Designing a minibinder against a RelE/StbE family toxin

The binder covered a mostly helical face of a bacterial type II toxin-antitoxin mRNA interferase of the RelE/StbE family. This surface combined a hydrophobic patch with several lysines, glutamates and other polar side chains.

Target sequence: MFQIRFLEKANHQLKKLEKNKTYKIQFKAVVKALAYLEQNPKHPSLKTHRYSGFSFVKKQVFEAYAQNHTSGAYRIFWYYGENNTIVIISITAHP

Starting binder, 91 residues: MKFLFSLLLSDSPEAKEAFEEVFRELKDHLRNSPVVAREIERLKRALRRAKTPEERERAYREFAKRILGLSDDDFVRFSRVVERILEELGF

Here is the predicted structure of the unmutated complex.
């Protein structure tokens, strides 16, 4: 079990999705993925893998998918923090 | 488990649906966890002994702090979360 912590940008992105009715499907997929991350970052639906971006982060960054059964998925960028913490860097739309 | 259970505190129907879907998958794991089972039994015993609303609130508050990591500011809705979890687990 992990503790989820959000960087300010990620927290803002999540609240923005929650407030916008247009993004209901995406919001649900994101909070499901975050709940799976908290339990097990290796949950199959997340497709967790290493990511080379966010060079300002000095730890290995990972990317997880928030699957929503559409042509696009939101992505969750995160790293392992201290004391069994998962730190969420950014939550962005699939390109 | 703090993030998962926080989804029940949200006013968003989508967050509540996400909770139901994730919790359904995890239910058997939670029922078999010795740590979770111990804290649920502690809460059940405290609720059986509680004679006042204040004693019941204290029992839920202690569970919220120990197992869910919730602050006192979030506590107003916590008793519903705990009751829902116990119902879903069949305890």
């Amino acid at each position: 079990m992990f503790q989820i912590r959000f960087l300010e940008k990620a927290n803002h992105q999540l609240k923005k999705l929650e407030k916008n009715k247009t993004y209901k499907i995406q919001f649900k997929a994101v909070v499901k993925a975050l709940a799976y991350l908290e339990q097990n970052p290796k949950h199959p639906s997340l497709k967790t893998h290493r990511y080379s971006g966010f060079s300002f982060v000095k730890k290995q960054v990972f990317e997880a998918y928030a699957q929503n059964h559409t042509s696009g998925a939101y992505r969750i960028f995160w790293y392992y923090g201290e004391n069994n913490t998962i730190v969420i860097i950014s939550i962005t739309a699939h390109p | 488990m703090k993030f998962l259970f926080s989804l029940l505190l949200s006013d968003s129907p989508e967050a509540k649906e996400a909770f139901e879907e994730v919790f359904r998958e995890l239910k058997d794991h939670l029922r078999n966890s010795p740590v979770v089972a111990r804290e649920i039994e502690r809460l059940k015993r405290a609720l059986r002994r509680a004679k006042t609303p204040e004693e019941r609130e204290r029992a839920y508050r202690e569970f919220a702090k120990r197992i869910l990591g919730l602050s006192d500011d979030d506590f107003v809705r916590f008793s519903r979360v705990v009751e829902r979890i116990l119902e879903e687990l069949g305890f």

All structures and binding effects here were computed, so confirming them would take experiments. Each step made one or two swaps in the parent sequence, the best design up to that point, and was compared with it.

The first step changed Phe3 to Leu and Val22 to Thr, and ranked far worse. In the binder's first helix, Phe3 had rested against the target's Phe6, Val31, Leu34 and Ala35, while Val22, in the second, met Lys32, Ala35 and Tyr36. The variant had no reliable bound structure. Either the smaller leucine or the more polar threonine could have weakened the packing.

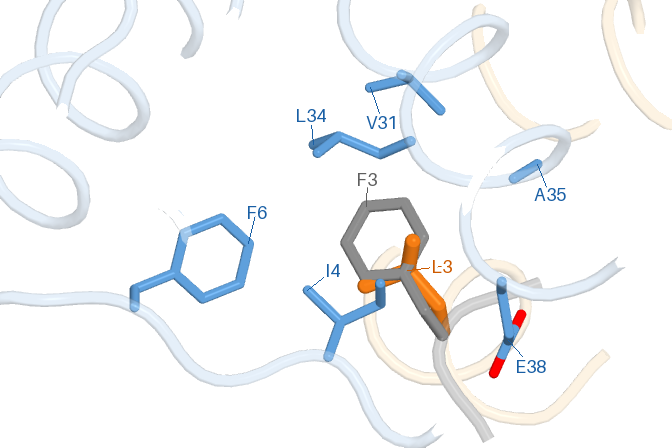
Phe3 to Leu near target Phe6, Val31 and Leu34, with the old side chain gray, the new one orange and target residues blue. Dashes in these pictures mark polar contacts in a single prediction; the text follows the consensus of the predictions, so the two can differ.

Ala15 to Val with Glu25 to Gln was computed to be strongly unfavorable. Ala15 had only grazed the target's Phe27 and Val31, whereas Glu25 had hydrogen-bonded to Tyr36 and His43. This variant could not be placed with confidence, leaving it unclear whether added bulk or lost charge mattered more.

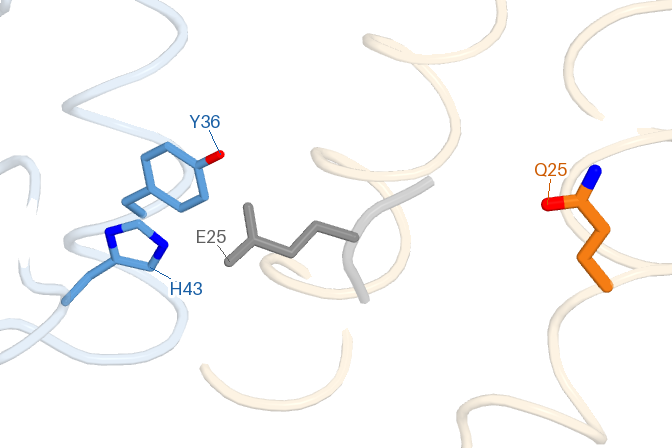
Glu25 to Gln, overlaid on the parent's pose, with target Tyr36 and His43.

Changing Ser33 to Asn left the ranking about level. Neither side chain made lasting contact with the target from this binder loop, which probably explained the indifference.

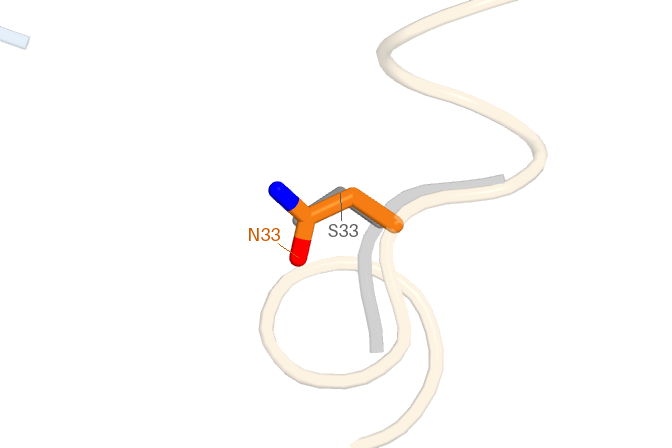
Ser33 to Asn, with no target residue close enough to draw.

Ser12 to Asp was also computed to be roughly neutral. The loop serine had brushed the target's Glu18 and Phe27. Aspartate packed against Phe27 but brought a negative charge near Glu18, and the two effects may have cancelled.

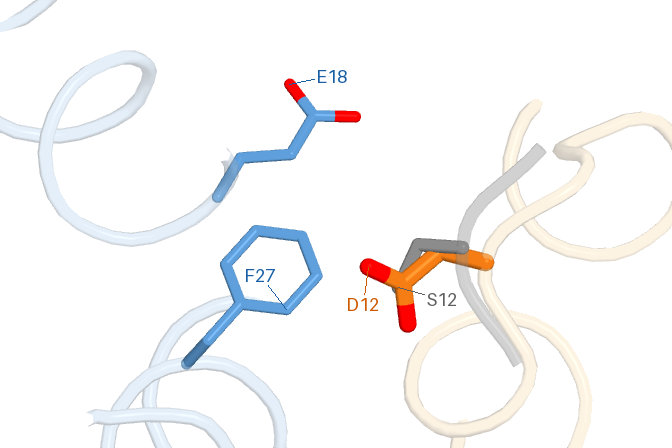
Ser12 to Asp beside target Glu18 and Phe27.

Glu14 to Gln ranked better and was carried forward. In the second helix, glutamate had lain against the target's Lys24, Phe27 and Lys28. Glutamine leaned on Glu18 instead, and the binder shifted. Its Ser12 gained a hydrogen bond to Glu18, its Phe3 traded Ala35 for Ile4, and its Glu17 moved its salt bridge from Lys28 to Lys24. Removing a negative charge plausibly eased the approach to Glu18.

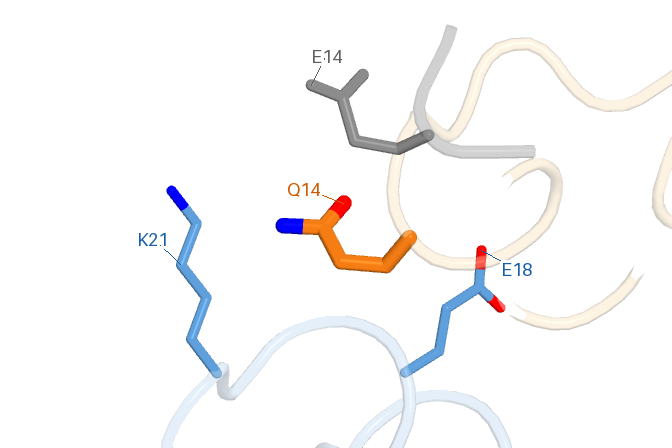
Glu14 to Gln near target Glu18 and Lys21, with the old binder overlaid on the new pose.

Together, Glu17 to Thr and Glu21 to Phe were expected to hurt. These second-helix glutamates had formed salt bridges with the target's Lys24 and Lys28, respectively. Threonine hardly reached Lys28, and phenylalanine lay against it without offering a countercharge. The binder's Glu25 also lost its bridge to Lys28, so poorer charge pairing was a likely cause.

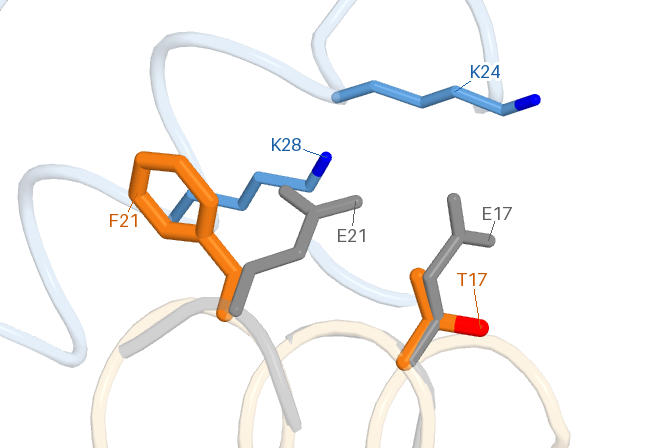
Glu17 to Thr and Glu21 to Phe with target Lys24 and Lys28.

Pairing Ala18 to Gln with Leu26 to Thr ranked much worse. Glutamine kept alanine's contact with the target's Phe27 and added Lys28. Further along the helix, threonine retained Tyr36 but lost leucine's contact with Lys32. The binder's Ser12 and Gln14 also let go of Glu18. Crowding at one site or thinner packing at the other could have been responsible.

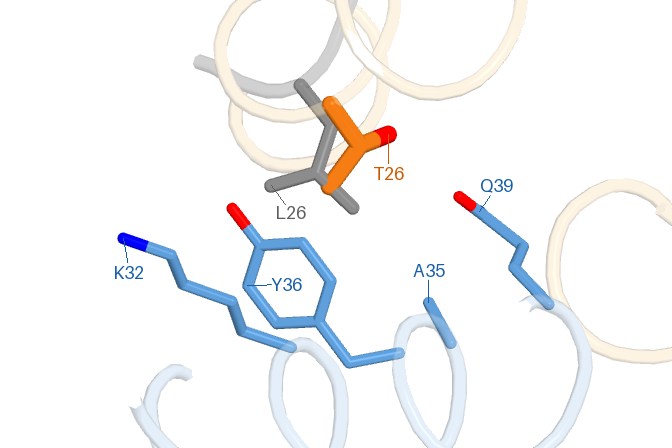
Leu26 to Thr among target Lys32, Ala35, Tyr36 and Gln39.

Leu30 to Val was computed to be unfavorable. Late in the second helix, leucine had packed against the target's Gln39, which valine scarcely reached, although the binder's His29 picked up that contact. Valine's shorter length and lower helix preference may both have counted against it.

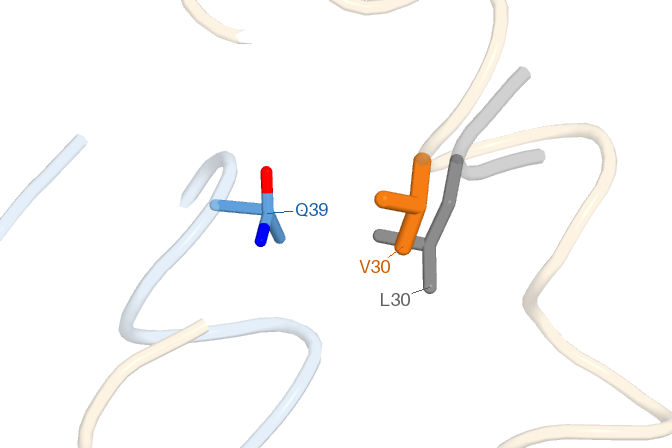
Leu30 to Val next to target Gln39.

The combination of Phe3 to Asn and Val22 to Glu was expected to hurt badly. Phe3 had occupied the patch formed by the target's Ile4, Phe6, Val31 and Leu34, and Val22 had covered Val31 and Lys32. No dependable pose emerged. Both swaps put polar groups at hydrophobic contacts, where shedding water was probably costly.

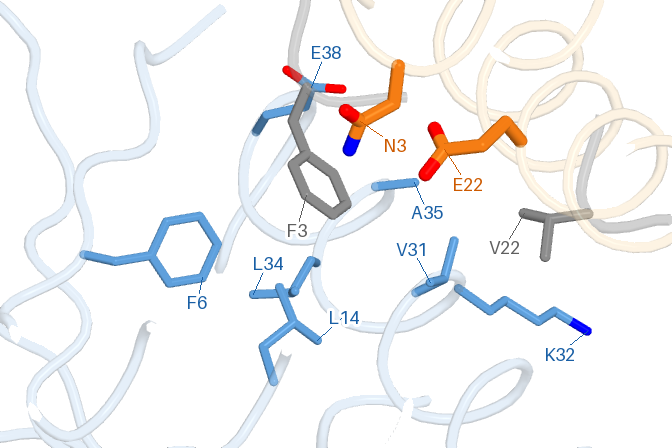
Phe3 to Asn and Val22 to Glu, overlaid on the parent's pose, near target Phe6, Val31, Lys32 and Leu34.

With Met1 to Pro and Gln14 to Ile, the design ranked worse. Proline packed on the target's Met1, which the binder's methionine had only skimmed. Isoleucine left Glu18 for Lys24, Phe27 and Lys28, the neighbors of the original glutamate. The binder shifted and lost its Ser12 hydrogen bond, hinting that position 14 needed polarity as well as neutrality, though proline may have contributed.

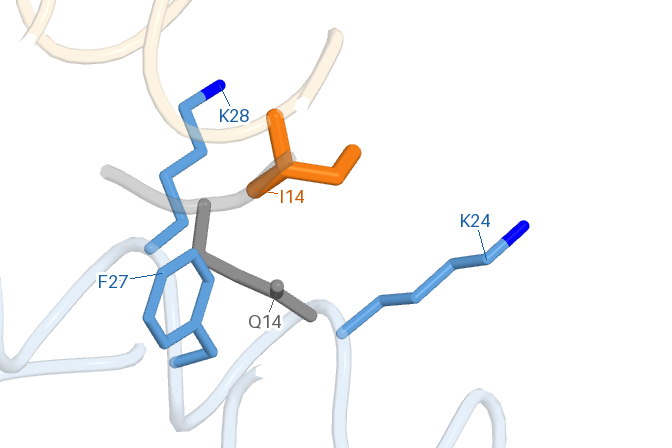
Gln14 to Ile with target Lys24, Phe27 and Lys28, the old binder overlaid on the new pose.

Val22 to Glu alongside Leu26 to Lys was computed to be highly unfavorable. Glutamate formed a salt bridge with the target's Lys32 but gave up valine's contact with Val31. The new lysine lay against Ala35 and Tyr36, losing leucine's contact with Lys32. One ion pair apparently could not make up for replacing two hydrophobic side chains with charges.

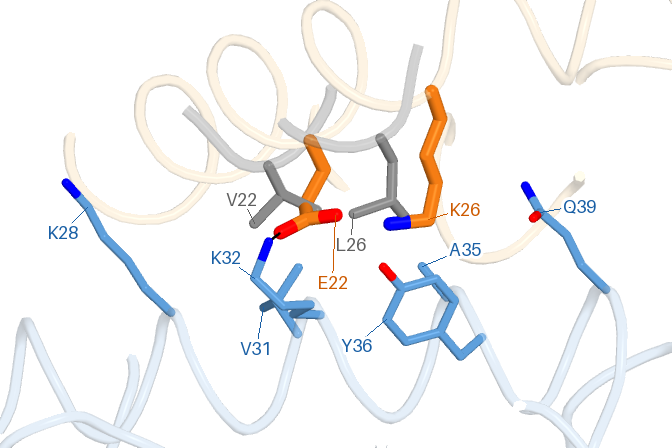
Val22 to Glu and Leu26 to Lys near target Val31, Lys32, Ala35 and Tyr36.

Val35 to Phe, in the third helix, ranked worse. Both side chains packed on the target's Met1, but the binder's Ile67 lost its contact there. The larger ring may have displaced it, although the contacts offered no firm explanation.

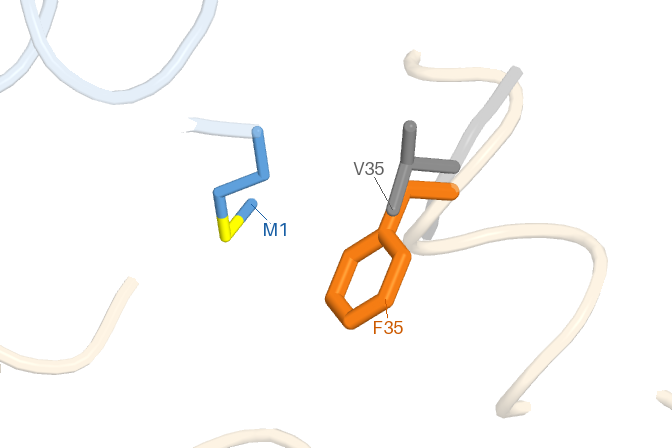
Val35 to Phe against target Met1.

On its own, Leu26 to Ser was expected to hurt. Serine exchanged leucine's packing on the target's Lys32 and Tyr36 for a hydrogen bond to Gln39. The binder moved, separating its Phe3 from Ile4 and its Ser12 from Glu18. This suggested that leucine's hydrophobic bulk helped hold the helix in place.

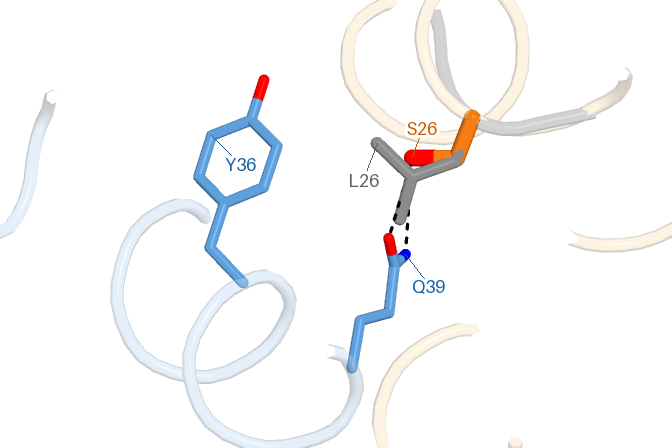
Leu26 to Ser near target Tyr36 and Gln39, with the old binder overlaid on the new pose.

His29 to Asp with Ser33 to Asn was computed to be favorable, and both swaps entered the parent sequence. In the second helix, histidine had rested on the target's Tyr36, whereas aspartate, a good acceptor for a tyrosine hydroxyl, hydrogen-bonded to it. Asn33 only grazed Met1 and Gln39. The binder's Leu26 also gained Ala35, while its Leu4 lost a backbone bond to Glu38. Since Asn33 alone had been neutral in an earlier parent, Asp29 was the likelier contributor.

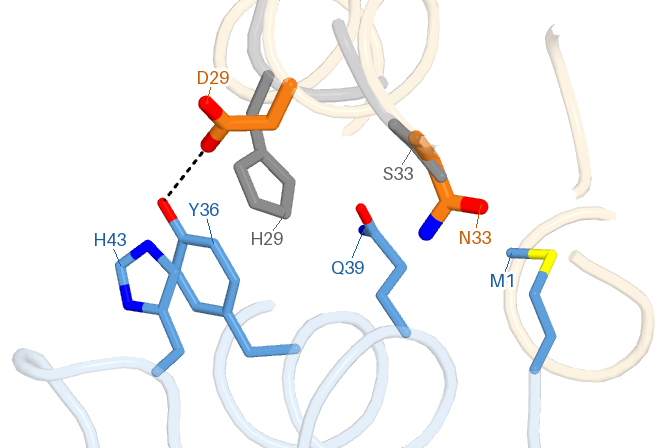
His29 to Asp and Ser33 to Asn with target Met1, Tyr36, Gln39 and His43.

Swapping Lys2 to Arg and Ile85 to Val ranked worse. Lys2 had made a backbone hydrogen bond to the target's Glu38, which arginine barely approached, although the binder's Leu4 regained its own. Position 85, in the fifth helix, had no stable target contact either way. The contacts left the cause unresolved.

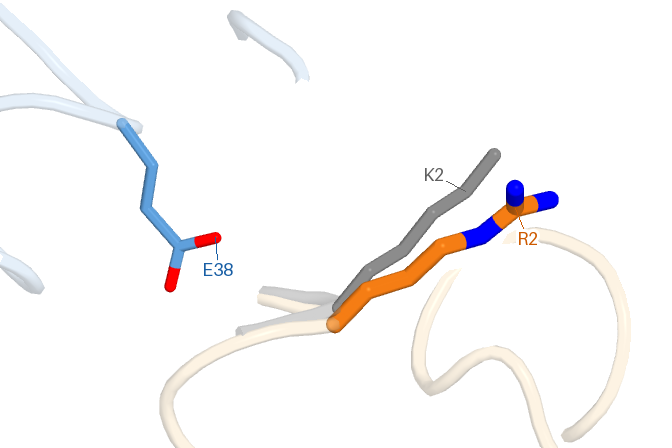
Lys2 to Arg beside target Glu38.

Asp11 to Gly with Leu30 to Ile was expected to make little difference, and the parent sequence stayed. Loop position 11 made no sustained target contact with either residue. Isoleucine replaced leucine's packing on the target's Gln39 with a backbone hydrogen bond, perhaps an even trade.

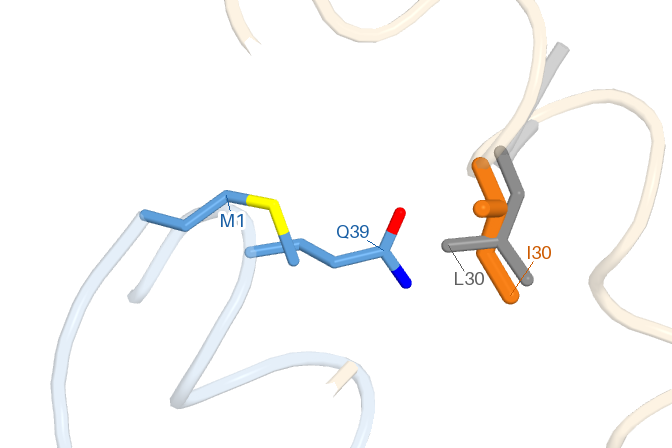
Leu30 to Ile near target Met1 and Gln39.

Phe3 to His with Ala15 to Tyr ranked far worse. Histidine put a polar ring where phenylalanine had met the target's hydrophobic patch, and tyrosine added bulk where alanine had just brushed Glu18 and Phe27. Either could explain why no credible bound structure was found.

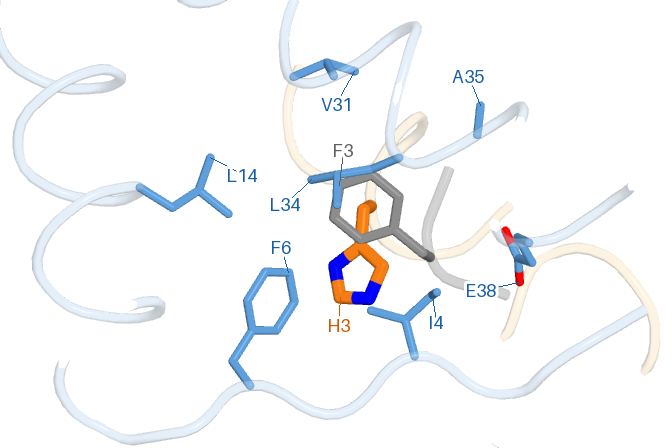
Phe3 to His among target Ile4, Phe6, Val31, Leu34 and Glu38.

The best design carried Glu14 to Gln, His29 to Asp and Ser33 to Asn. It ranked far better than the start and had a confidently predicted interface.

Final sequence: MKFLFSLLLSDSPQAKEAFEEVFRELKDDLRNNPVVAREIERLKRALRRAKTPEERERAYREFAKRILGLSDDDFVRFSRVVERILEELGF

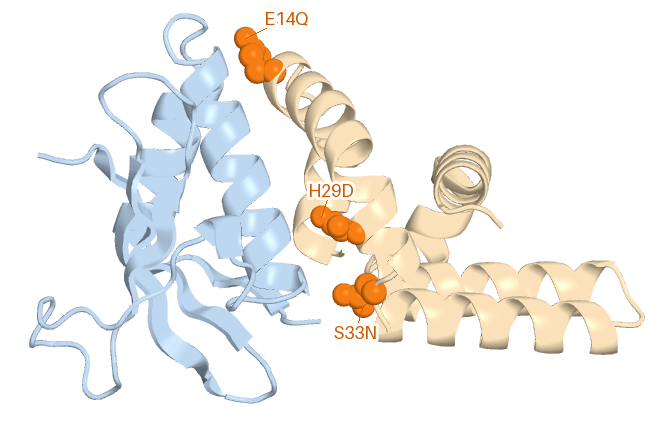
The final complex, with the target pale blue, the binder pale orange and the side chains that differ from the start as orange spheres.

For this target, the predictions favored a hydrophobic center: binder Phe3 on the target's Ile4, Phe6, Val31 and Leu34, Val22 on Val31 and Lys32, and Leu26 on Lys32, Ala35 and Tyr36. Around it, they favored binder glutamates at 17, 21 and 25 facing the target's Lys24, Lys28 and Lys32. At the edges, they preferred neutral, polar Gln14, with Ser12 bonding to the target's Glu18, and probably Asp29 bonding to its Tyr36. Leucine or isoleucine suited binder position 30, beside the target's Gln39.

The predictions argued against serine at binder position 26, valine at 30 and phenylalanine at 35. Replacing Phe3, making position 22 polar, enlarging Ala15 or Ala18, and removing the lysine-facing glutamates also looked best avoided, although those swaps were only tried in pairs.